Designing a minibinder for an IS630 family transposase

The binder covers a largely nonpolar stretch of strands, with neighbouring loops and helical residues, on an IS630 family transposase from Bacteroidota. It is a 66-residue minibinder that lays two helices against this surface. All structures and changes in binding described here are predicted by computation, not measured.

Target sequence: MLQTPLCFETVNLYFQDESRFGLFTRNGKALTALGVKPICAFHQVFKSLYLFGAFSPVNGDSFLLEMPFCNADSFQLYLDEFSKQNPNEFKIIVLDNGAFHKAKALKIPDNIAFIFLPPYSPELNPAENMWARFKRSFTNKLFKTLDEVSDFIGEFTKKLTPQSIQTTCAFEYAVSGINWTK

Starting binder: QKILSFSEFFRKKLKEYWKEFSEVVEEIKKESKRNGSPPYKLVVIVALLLIRKIFEEYKEELRKAQ

Predicted complex (target, then binder):
């Protein structure tokens, strides 16, 4: 019987992506949301926050982190924090070919490796289905502050289950034919 | 002879096989456009097969060093 590598107990696969969340949802309120712009004059400089998320079609594990920016520094922080979740798990993360995902200054944690999707392949990343689900929950909601947006994201995230993540990522049954640990 | 760490080996192999992986995924993408269905399950399966292949290669490297 063959053993897993000594420094890692398990291997997992994640699809990772980032999504922008603004003060106004785009579903069902586009014109009205834009027309409400004058009521938050000071908030015009605080336009959105970014949700970084990784989702496993294998077991439904996830890691989500809110960021003020979507850049290489934010991605570095995301990876550093993600590496601390189940540190004995080797995480293989499927990413798009974004420039900041490939930044030469990135220091990739020891328990993380990347698989890049081919260029121009957003339809191949099931994390898009997760973003669609988050944004549908925002339909017909108007937020005055980014703190309110963040609170709503947090409440929605608490309701996610491993099974719902697997289903939303378009995997109605787990991929079970490959034994990672043998 | 130098044995790479698990992480170094895996990263090296993922980069080495990326062209082959991309070619398979591009073919899956073309077929999904013709069938009109998103190919997420096949992409996951191909990724898992690649990971298994590299893991088996690492185990073989460990055996050679014994």
């Amino acid at each position: 019987m063959l053993q897993t590598p000594l420094c890692f107990e398990t291997v997992n696969l994640y699809f990772q992506d980032e999504s922008r969340f603004g003060l106004f949802t785009r579903n069902g309120k586009a014109l009205t949301a834009l027309g409400v712009k004058p009521i938050c004059a000071f908030h015009q400089v605080f336009k959105s926050l970014y949700l970084f998320g990784a989702f496993s079609p294998v077991n439904g594990d996830s890691f989500l982190l809110e960021m003020p920016f979507c850049n290489a520094d934010s991605f570095q922080l995301y990876l550093d924090e993600f590496s601390k979740q189940n540190p004995n798990e080797f995480k293989i993360i499927v990413l798009d070919n974004g420039a900041f995902h490939k930044a030469k200054a990135l220091k990739i944690p020891d328990n993380i490796a990347f698989i890049f999707l081919p260029p121009y392949s957003p339809e191949l990343n099931p994390a898009e289905n997760m973003w669609a689900r988050f944004k549908r929950s925002f339909t017909n909601k108007l937020f005055k502050t980014l703190d309110e947006v963040s609170d709503f994201i947090g409440e929605f995230t608490k309701k996610l289950t491993p099974q719902s993540i697997q289903t939303t990522c378009a995997f109605e049954y787990a991929v079970s034919g490959i034994n990672w640990t043998k | 002879q130098k044995i790479l760490s698990f992480s170094e080996f895996f990263r090296k192999k993922l980069k080495e096989y990326w062209k082959e992986f991309s070619e398979v995924v591009e073919e899956i993408k073309k077929e999904s456009k013709r069938n009109g269905s998103p190919p997420y399950k096949l992409v996951v399966i191909v990724a898992l097969l690649l990971i298994r292949k590299i893991f088996e290669e690492y185990k073989e490297e460990l055996r050679k060093a014994q």

Each variant is made from the running best, initially the starting binder, and compared with it. Changes always refer to binder residues.

1. What does L48F do in the second helix? Predicted binding is greatly reduced. The binder's Leu48 rests against target Leu13, whereas the phenylalanine variant cannot be placed reliably on the target. The ring may be too bulky for this spot, though there are no dependable new contacts to check that against.

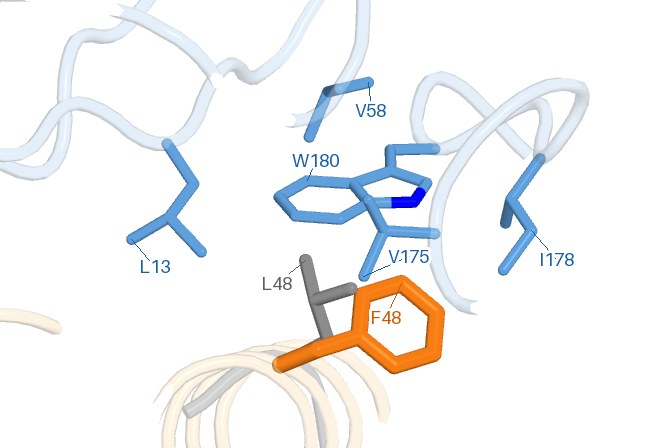
L48F near target Leu13, Val175, Ile178 and Trp180, with the old side chain in gray, the new one in orange and target residues in blue. In every panel, a dashed line is a polar contact in that particular model; only those that persist from model to model count as bonds in the text.

2. How does E26N fare in the first helix? This variant is predicted to bind more tightly and becomes the running best. Both glutamate and asparagine touch target Pro118, so the contacts do not explain the gain. A shorter, neutral side chain may be easier to accommodate beside the nonpolar proline ring.

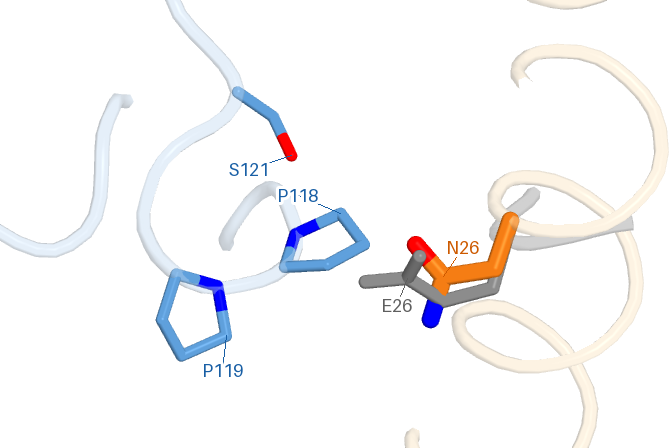
E26N beside target Pro118, Pro119 and Ser121.

3. What follows from F6Y+F21D+K29A, all in the first helix? Predicted binding is reduced. Binder Tyr6 keeps the contacts with target Phe8 and Phe90, but Asp21 loses target Ile115. Binder Ala29 still touches target Leu124 while giving up a salt bridge to Glu123 and a hydrogen bond to the Tyr120 backbone. Either the nonpolar or the polar losses could be responsible.

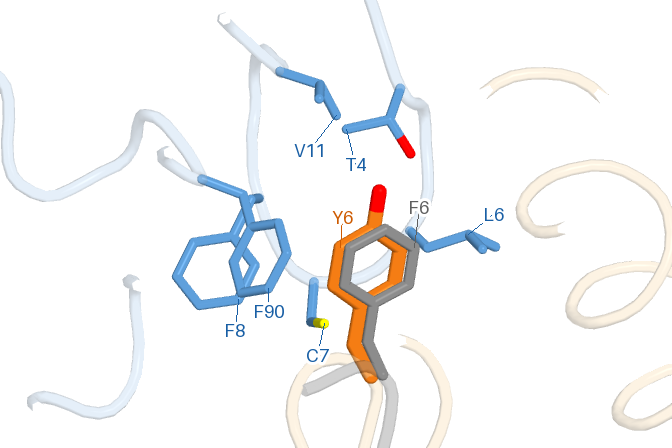
F6Y among target Leu6, Phe8, Val11 and Phe90.

4. Where does S22A+F55A+K59E leave the design? Predicted binding is essentially unchanged, and the running best stays. Binder position 22 only grazes target Pro118 either way. The other two changes remove contacts with target Leu6 and Trp180 and a hydrogen bond to the Lys182 backbone. These may be dispensable, or offset by new contacts elsewhere with target Pro5 and Val11.

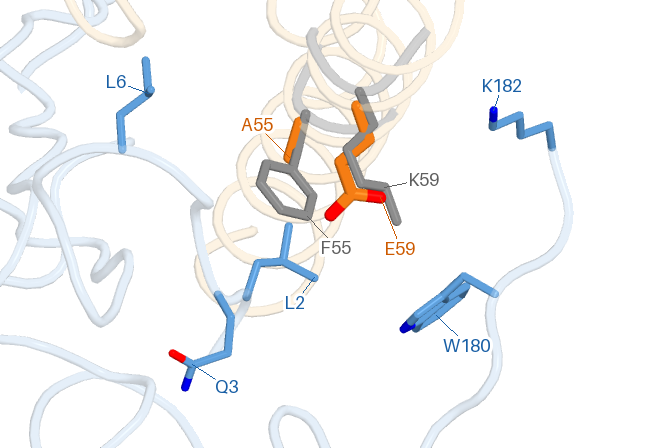
F55A and K59E near target Leu6, Trp180 and Lys182.

5. What happens with Y40R, early in the second helix? The variant is predicted to bind more weakly. Arginine keeps tyrosine's contacts with target Leu124, Asn125, Pro126 and Asn129, and adds hydrogen bonds to Asn129 and the Glu123 backbone. Those bonds may not repay the cost of restraining a flexible, charged side chain and partly removing it from water.

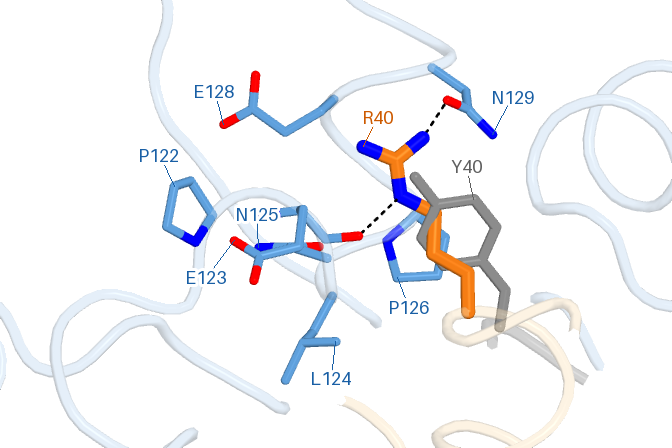
Y40R with target Glu123, Leu124, Pro126 and Asn129.

6. How does the binder respond to S22I+Y40H+V44I? Predicted binding is improved, and all three changes are carried forward. Binder Ile22 lies against target Leu117 and Pro118, where serine made little contact. Binder His40 touches less of the target than tyrosine did but hydrogen-bonds to the Glu123 backbone. Binder Ile44 adds target Phe171 to valine's partners, Phe15 and Pro57. Fuller nonpolar packing plausibly helps, although no single change can take the credit.

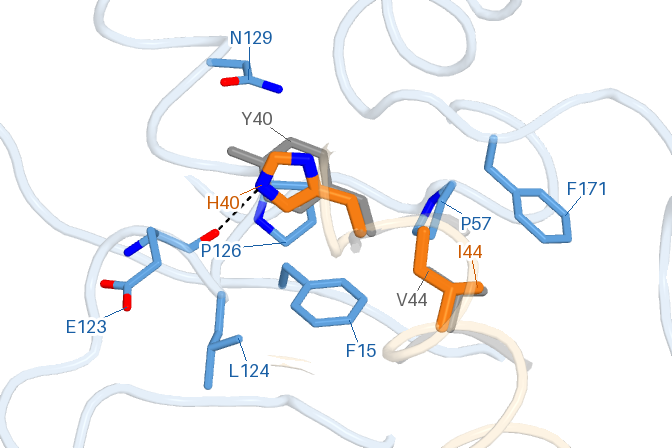
Y40H and V44I with target Phe15, Pro57, Glu123, Pro126 and Phe171.

7. What comes of P39F+L50A in the second helix? Predicted binding falls sharply, and no reliable bound arrangement emerges. In the running best, binder Pro39 sits against target Leu124, while Leu50 only brushes target Ile115. Replacing proline could disturb the start of the helix, and shortening leucine could loosen the binder's own core.

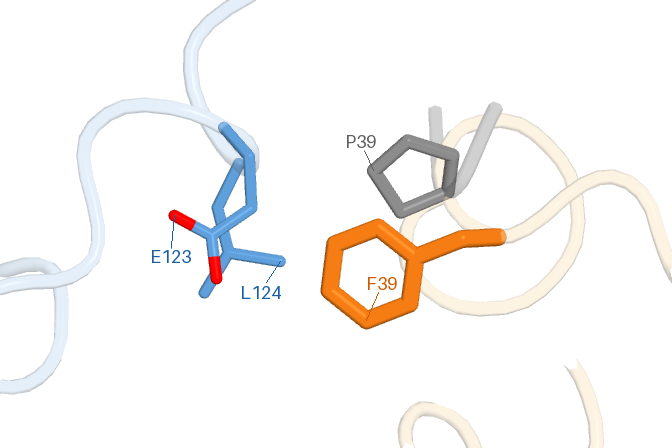
P39F beside target Glu123 and Leu124.

8. What about F21L+L62Y, one change in each helix? This variant is predicted to bind much more weakly. Binder Leu21 does not maintain phenylalanine's contact with target Ile115, while Tyr62 still meets target Pro5. The salt bridge from binder Lys41 to target Glu172 also disappears. Leucine may lack the reach needed at position 21, though the tyrosine could contribute too.

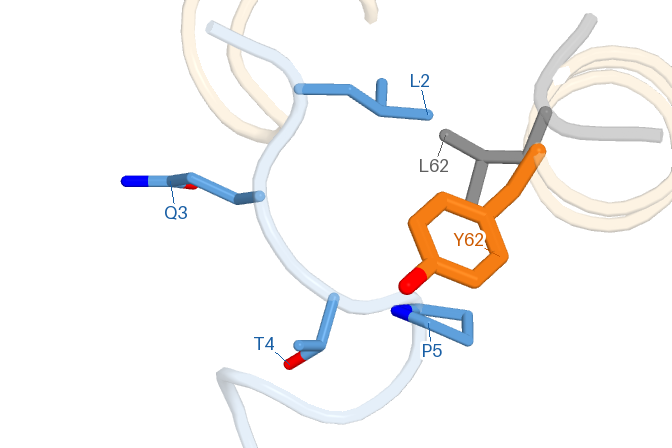
L62Y near target Leu2, Gln3, Thr4 and Pro5.

9. What is the effect of F10M+I44K+Y58M? Predicted binding is greatly reduced, and the binder shifts on the target. Binder Lys44 leaves target Phe15, Pro57 and Phe171 for Leu124 and a salt bridge with Glu172. Binder Met10 loses target Ile92, which binder Met58 now touches in place of Pro5 and Leu6. A charge aimed at a nonpolar patch could drive this rearrangement, but it is not tested alone.

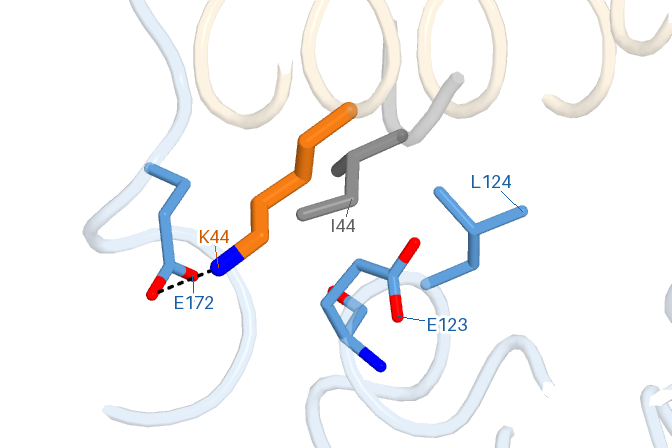
I44K with target Glu123, Leu124 and Glu172, the old binder laid onto the new pose.

10. How does P39R+F55Q compare with the running best? It is predicted to bind far more weakly. Binder position 39 trades target Leu124 for Glu123, and position 55 trades target Leu6 and Trp180 for Val11. In the other helix, binder Arg11 and Trp18 lose hydrogen bonds to the target backbone, suggesting a disturbance that spreads beyond the changed sites.

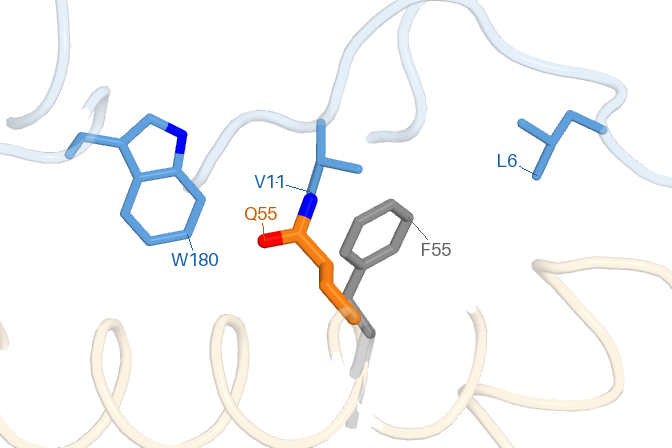
F55Q near target Leu6, Val11 and Trp180.

11. What does P39G+L62M bring? The result is a large drop in predicted binding. Binder Gly39 scarcely reaches target Leu124, and Met62 lets go of target Pro5. Target Glu123 also loses its salt bridge to binder Lys29 and its hydrogen bond to His40. With large, charged and tiny replacements all appearing in poorer variants, proline's compact rigidity may be what matters, although each came with another change.

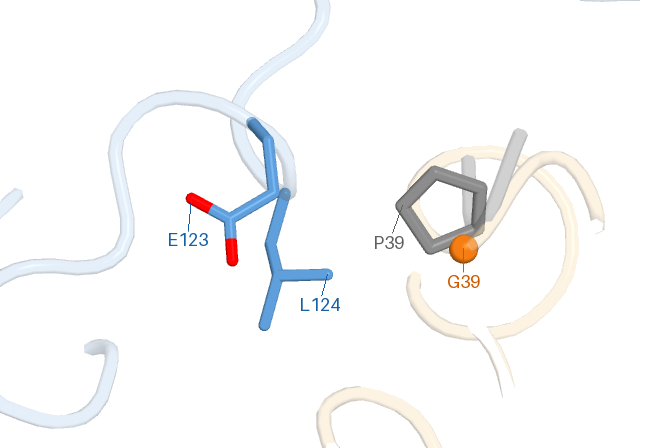
P39G next to target Glu123 and Leu124.

12. How does I44Q+F55I turn out? Predicted binding is reduced. Binder Gln44 keeps target Phe15 and Pro57 and hydrogen-bonds to the backbone of Cys169 and Phe171. Binder Ile55 keeps target Trp180 and exchanges Leu6 for Val11. Burying a polar amide among nonpolar residues may cost more than the new bonds return.

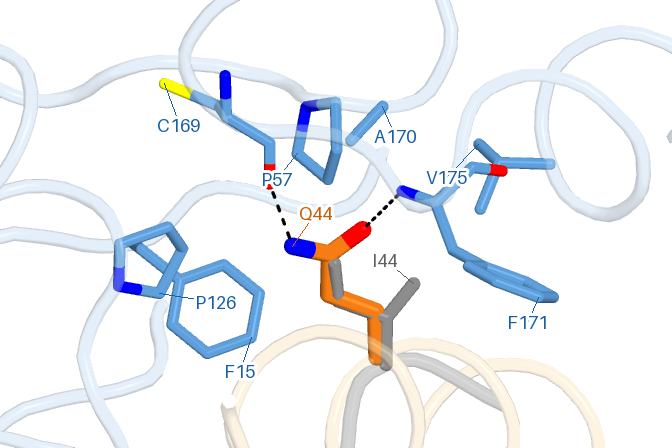
I44Q among target Phe15, Pro57, Cys169 and Phe171.

13. And what does F55I do alone? Predicted binding stays about the same, so the change is not kept. Isoleucine touches target Leu2 and Val11 instead of Leu6 and Trp180, apparently an even exchange. This points to I44Q as the likelier cause of the previous variant's decline.

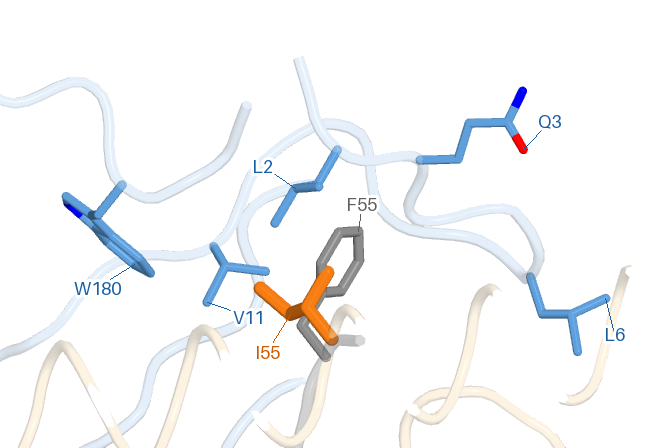
F55I with target Leu2, Leu6, Val11 and Trp180.

14. What results from F21V+L62M? Much weaker binding is predicted. Binder Val21 loses target Ile115, Met62 loses target Pro5, and hydrogen bonds to the backbone of target Phe116 and Glu123 vanish elsewhere. Both replacements are nonpolar, so shape seems to matter at one or both sites.

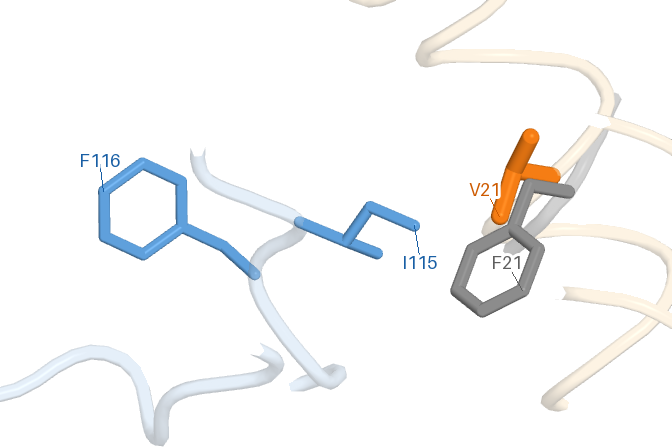
F21V beside target Ile115 and Phe116.

15. Where does F21D+R52K lead? The variant is predicted to bind more weakly. Binder Asp21 again has no lasting target contact, and Lys52 only skims target Trp180, against which arginine rested. Every replacement of binder Phe21 loses target Ile115, a plausible shared cause, though that cannot explain why the aspartate variants suffer less than the leucine and valine ones.

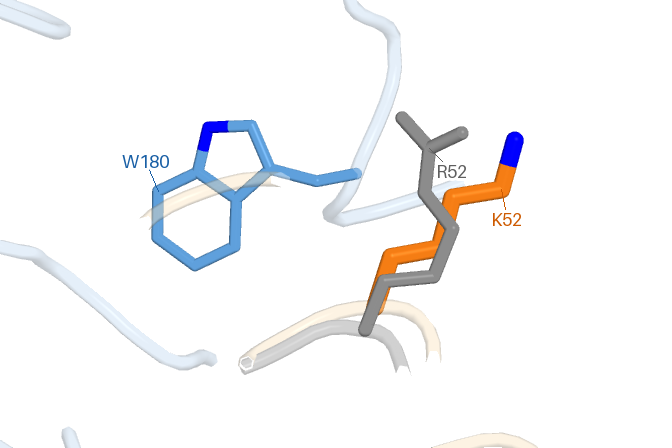
R52K next to target Trp180.

16. What happens when W18Q+K59R is introduced? Predicted binding is improved, making this the running best. Like tryptophan, binder Gln18 lies against target Phe116 and hydrogen-bonds to its backbone, while position 59 has no persistent target contact before or after. These contacts leave the gain unexplained. Subtle resettling may contribute, since binder Ile44 gains target Pro126 and Leu48 gains target Trp180, but other contacts are lost.

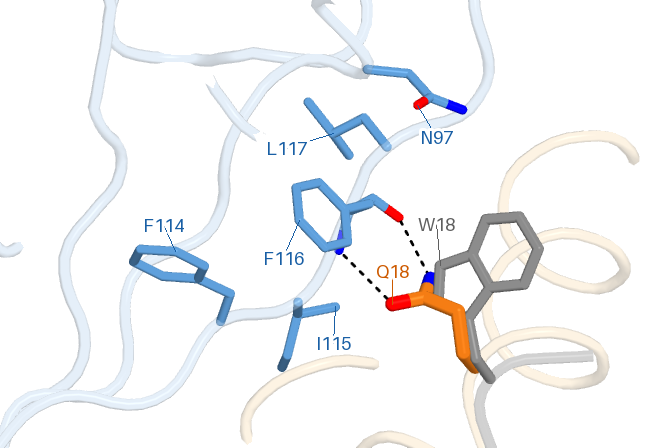
W18Q along target Phe114, Ile115, Phe116 and Leu117.

17. How does R11Y+I22V+H40S perform? Predicted binding is greatly reduced. Binder Tyr11 retains target Ala113 but loses arginine's contact with Ile108 and its hydrogen bonds to the backbone of Pro109 and Ile112. Binder Ser40 loses target Leu124 and the Glu123 backbone bond, while Val22 still touches target Pro118. Losing polar anchors on both helices is a reasonable explanation, with their shares unresolved.

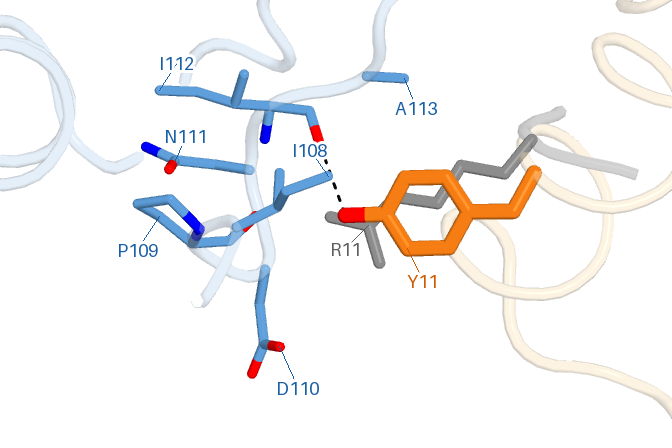
R11Y with target Ile108, Pro109, Ile112 and Ala113.

18. What does L14A+K29R do to the first helix's fit? Predicted binding is about unchanged, and the running best stands. Binder Ala14 gives up target Ile115, but binder Leu50 picks it up, perhaps compensating. Binder Arg29 loses the hydrogen bond to target Ser121 yet preserves the salt bridge to Glu123, as befits another positive side chain.

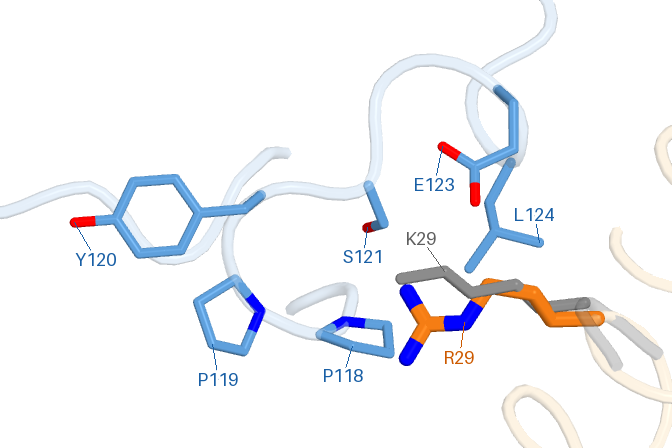
K29R near target Ser121, Glu123 and Leu124.

The best design overall is variant 16, which carries W18Q+S22I+E26N+Y40H+V44I+K59R. It is predicted to bind much more tightly than the starting binder, and its interface is modelled with confidence.

Final binder: QKILSFSEFFRKKLKEYQKEFIEVVNEIKKESKRNGSPPHKLVIIVALLLIRKIFEEYREELRKAQ

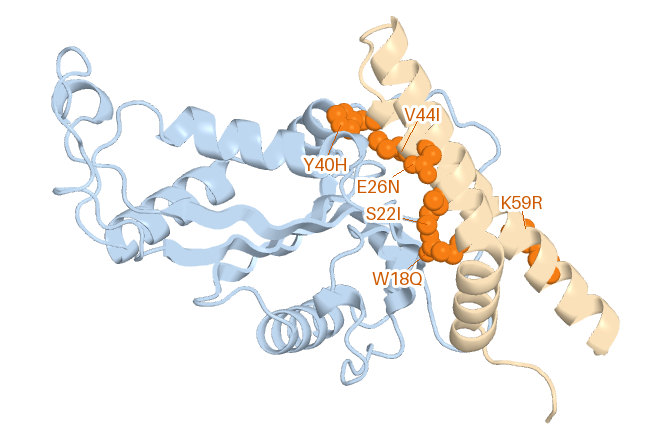
The whole final complex, with the target in pale blue, the binder in pale orange and side chains that differ from the start as orange spheres.

The predictions favor a binder that covers this target's strands with well-fitted nonpolar side chains. On the first helix, Phe6 and Phe10 cover target Phe8, Phe90 and Ile92, and Phe21 reaches target Ile115. Binder Ile22, Val25 and the neutral Asn26 gather around target Pro118. On the second helix, Ile44 meets target Phe15, Pro57, Pro126 and Phe171, while binder Ala47, Leu48 and Ile51 cover target Leu13.

Around this core, the favored design uses Arg11, Gln18 and His40 to hydrogen-bond to the target backbone, positive side chains at 29 and 41 to pair with target Glu123 and Glu172, and a compact Pro39 against target Leu124. Binder positions 14, 55 and 59 appear more tolerant.

Single changes argue against phenylalanine at binder position 48 and arginine at 40. Combined changes argue, less directly, against polar or charged residues at 44 and against replacing binder Phe21 or Pro39. Binder Arg11 and Leu62 are also prudent to keep, though their roles are never isolated. Extra hydrogen bonds or salt bridges do not by themselves improve predicted binding, and are best sought where they leave the nonpolar packing intact.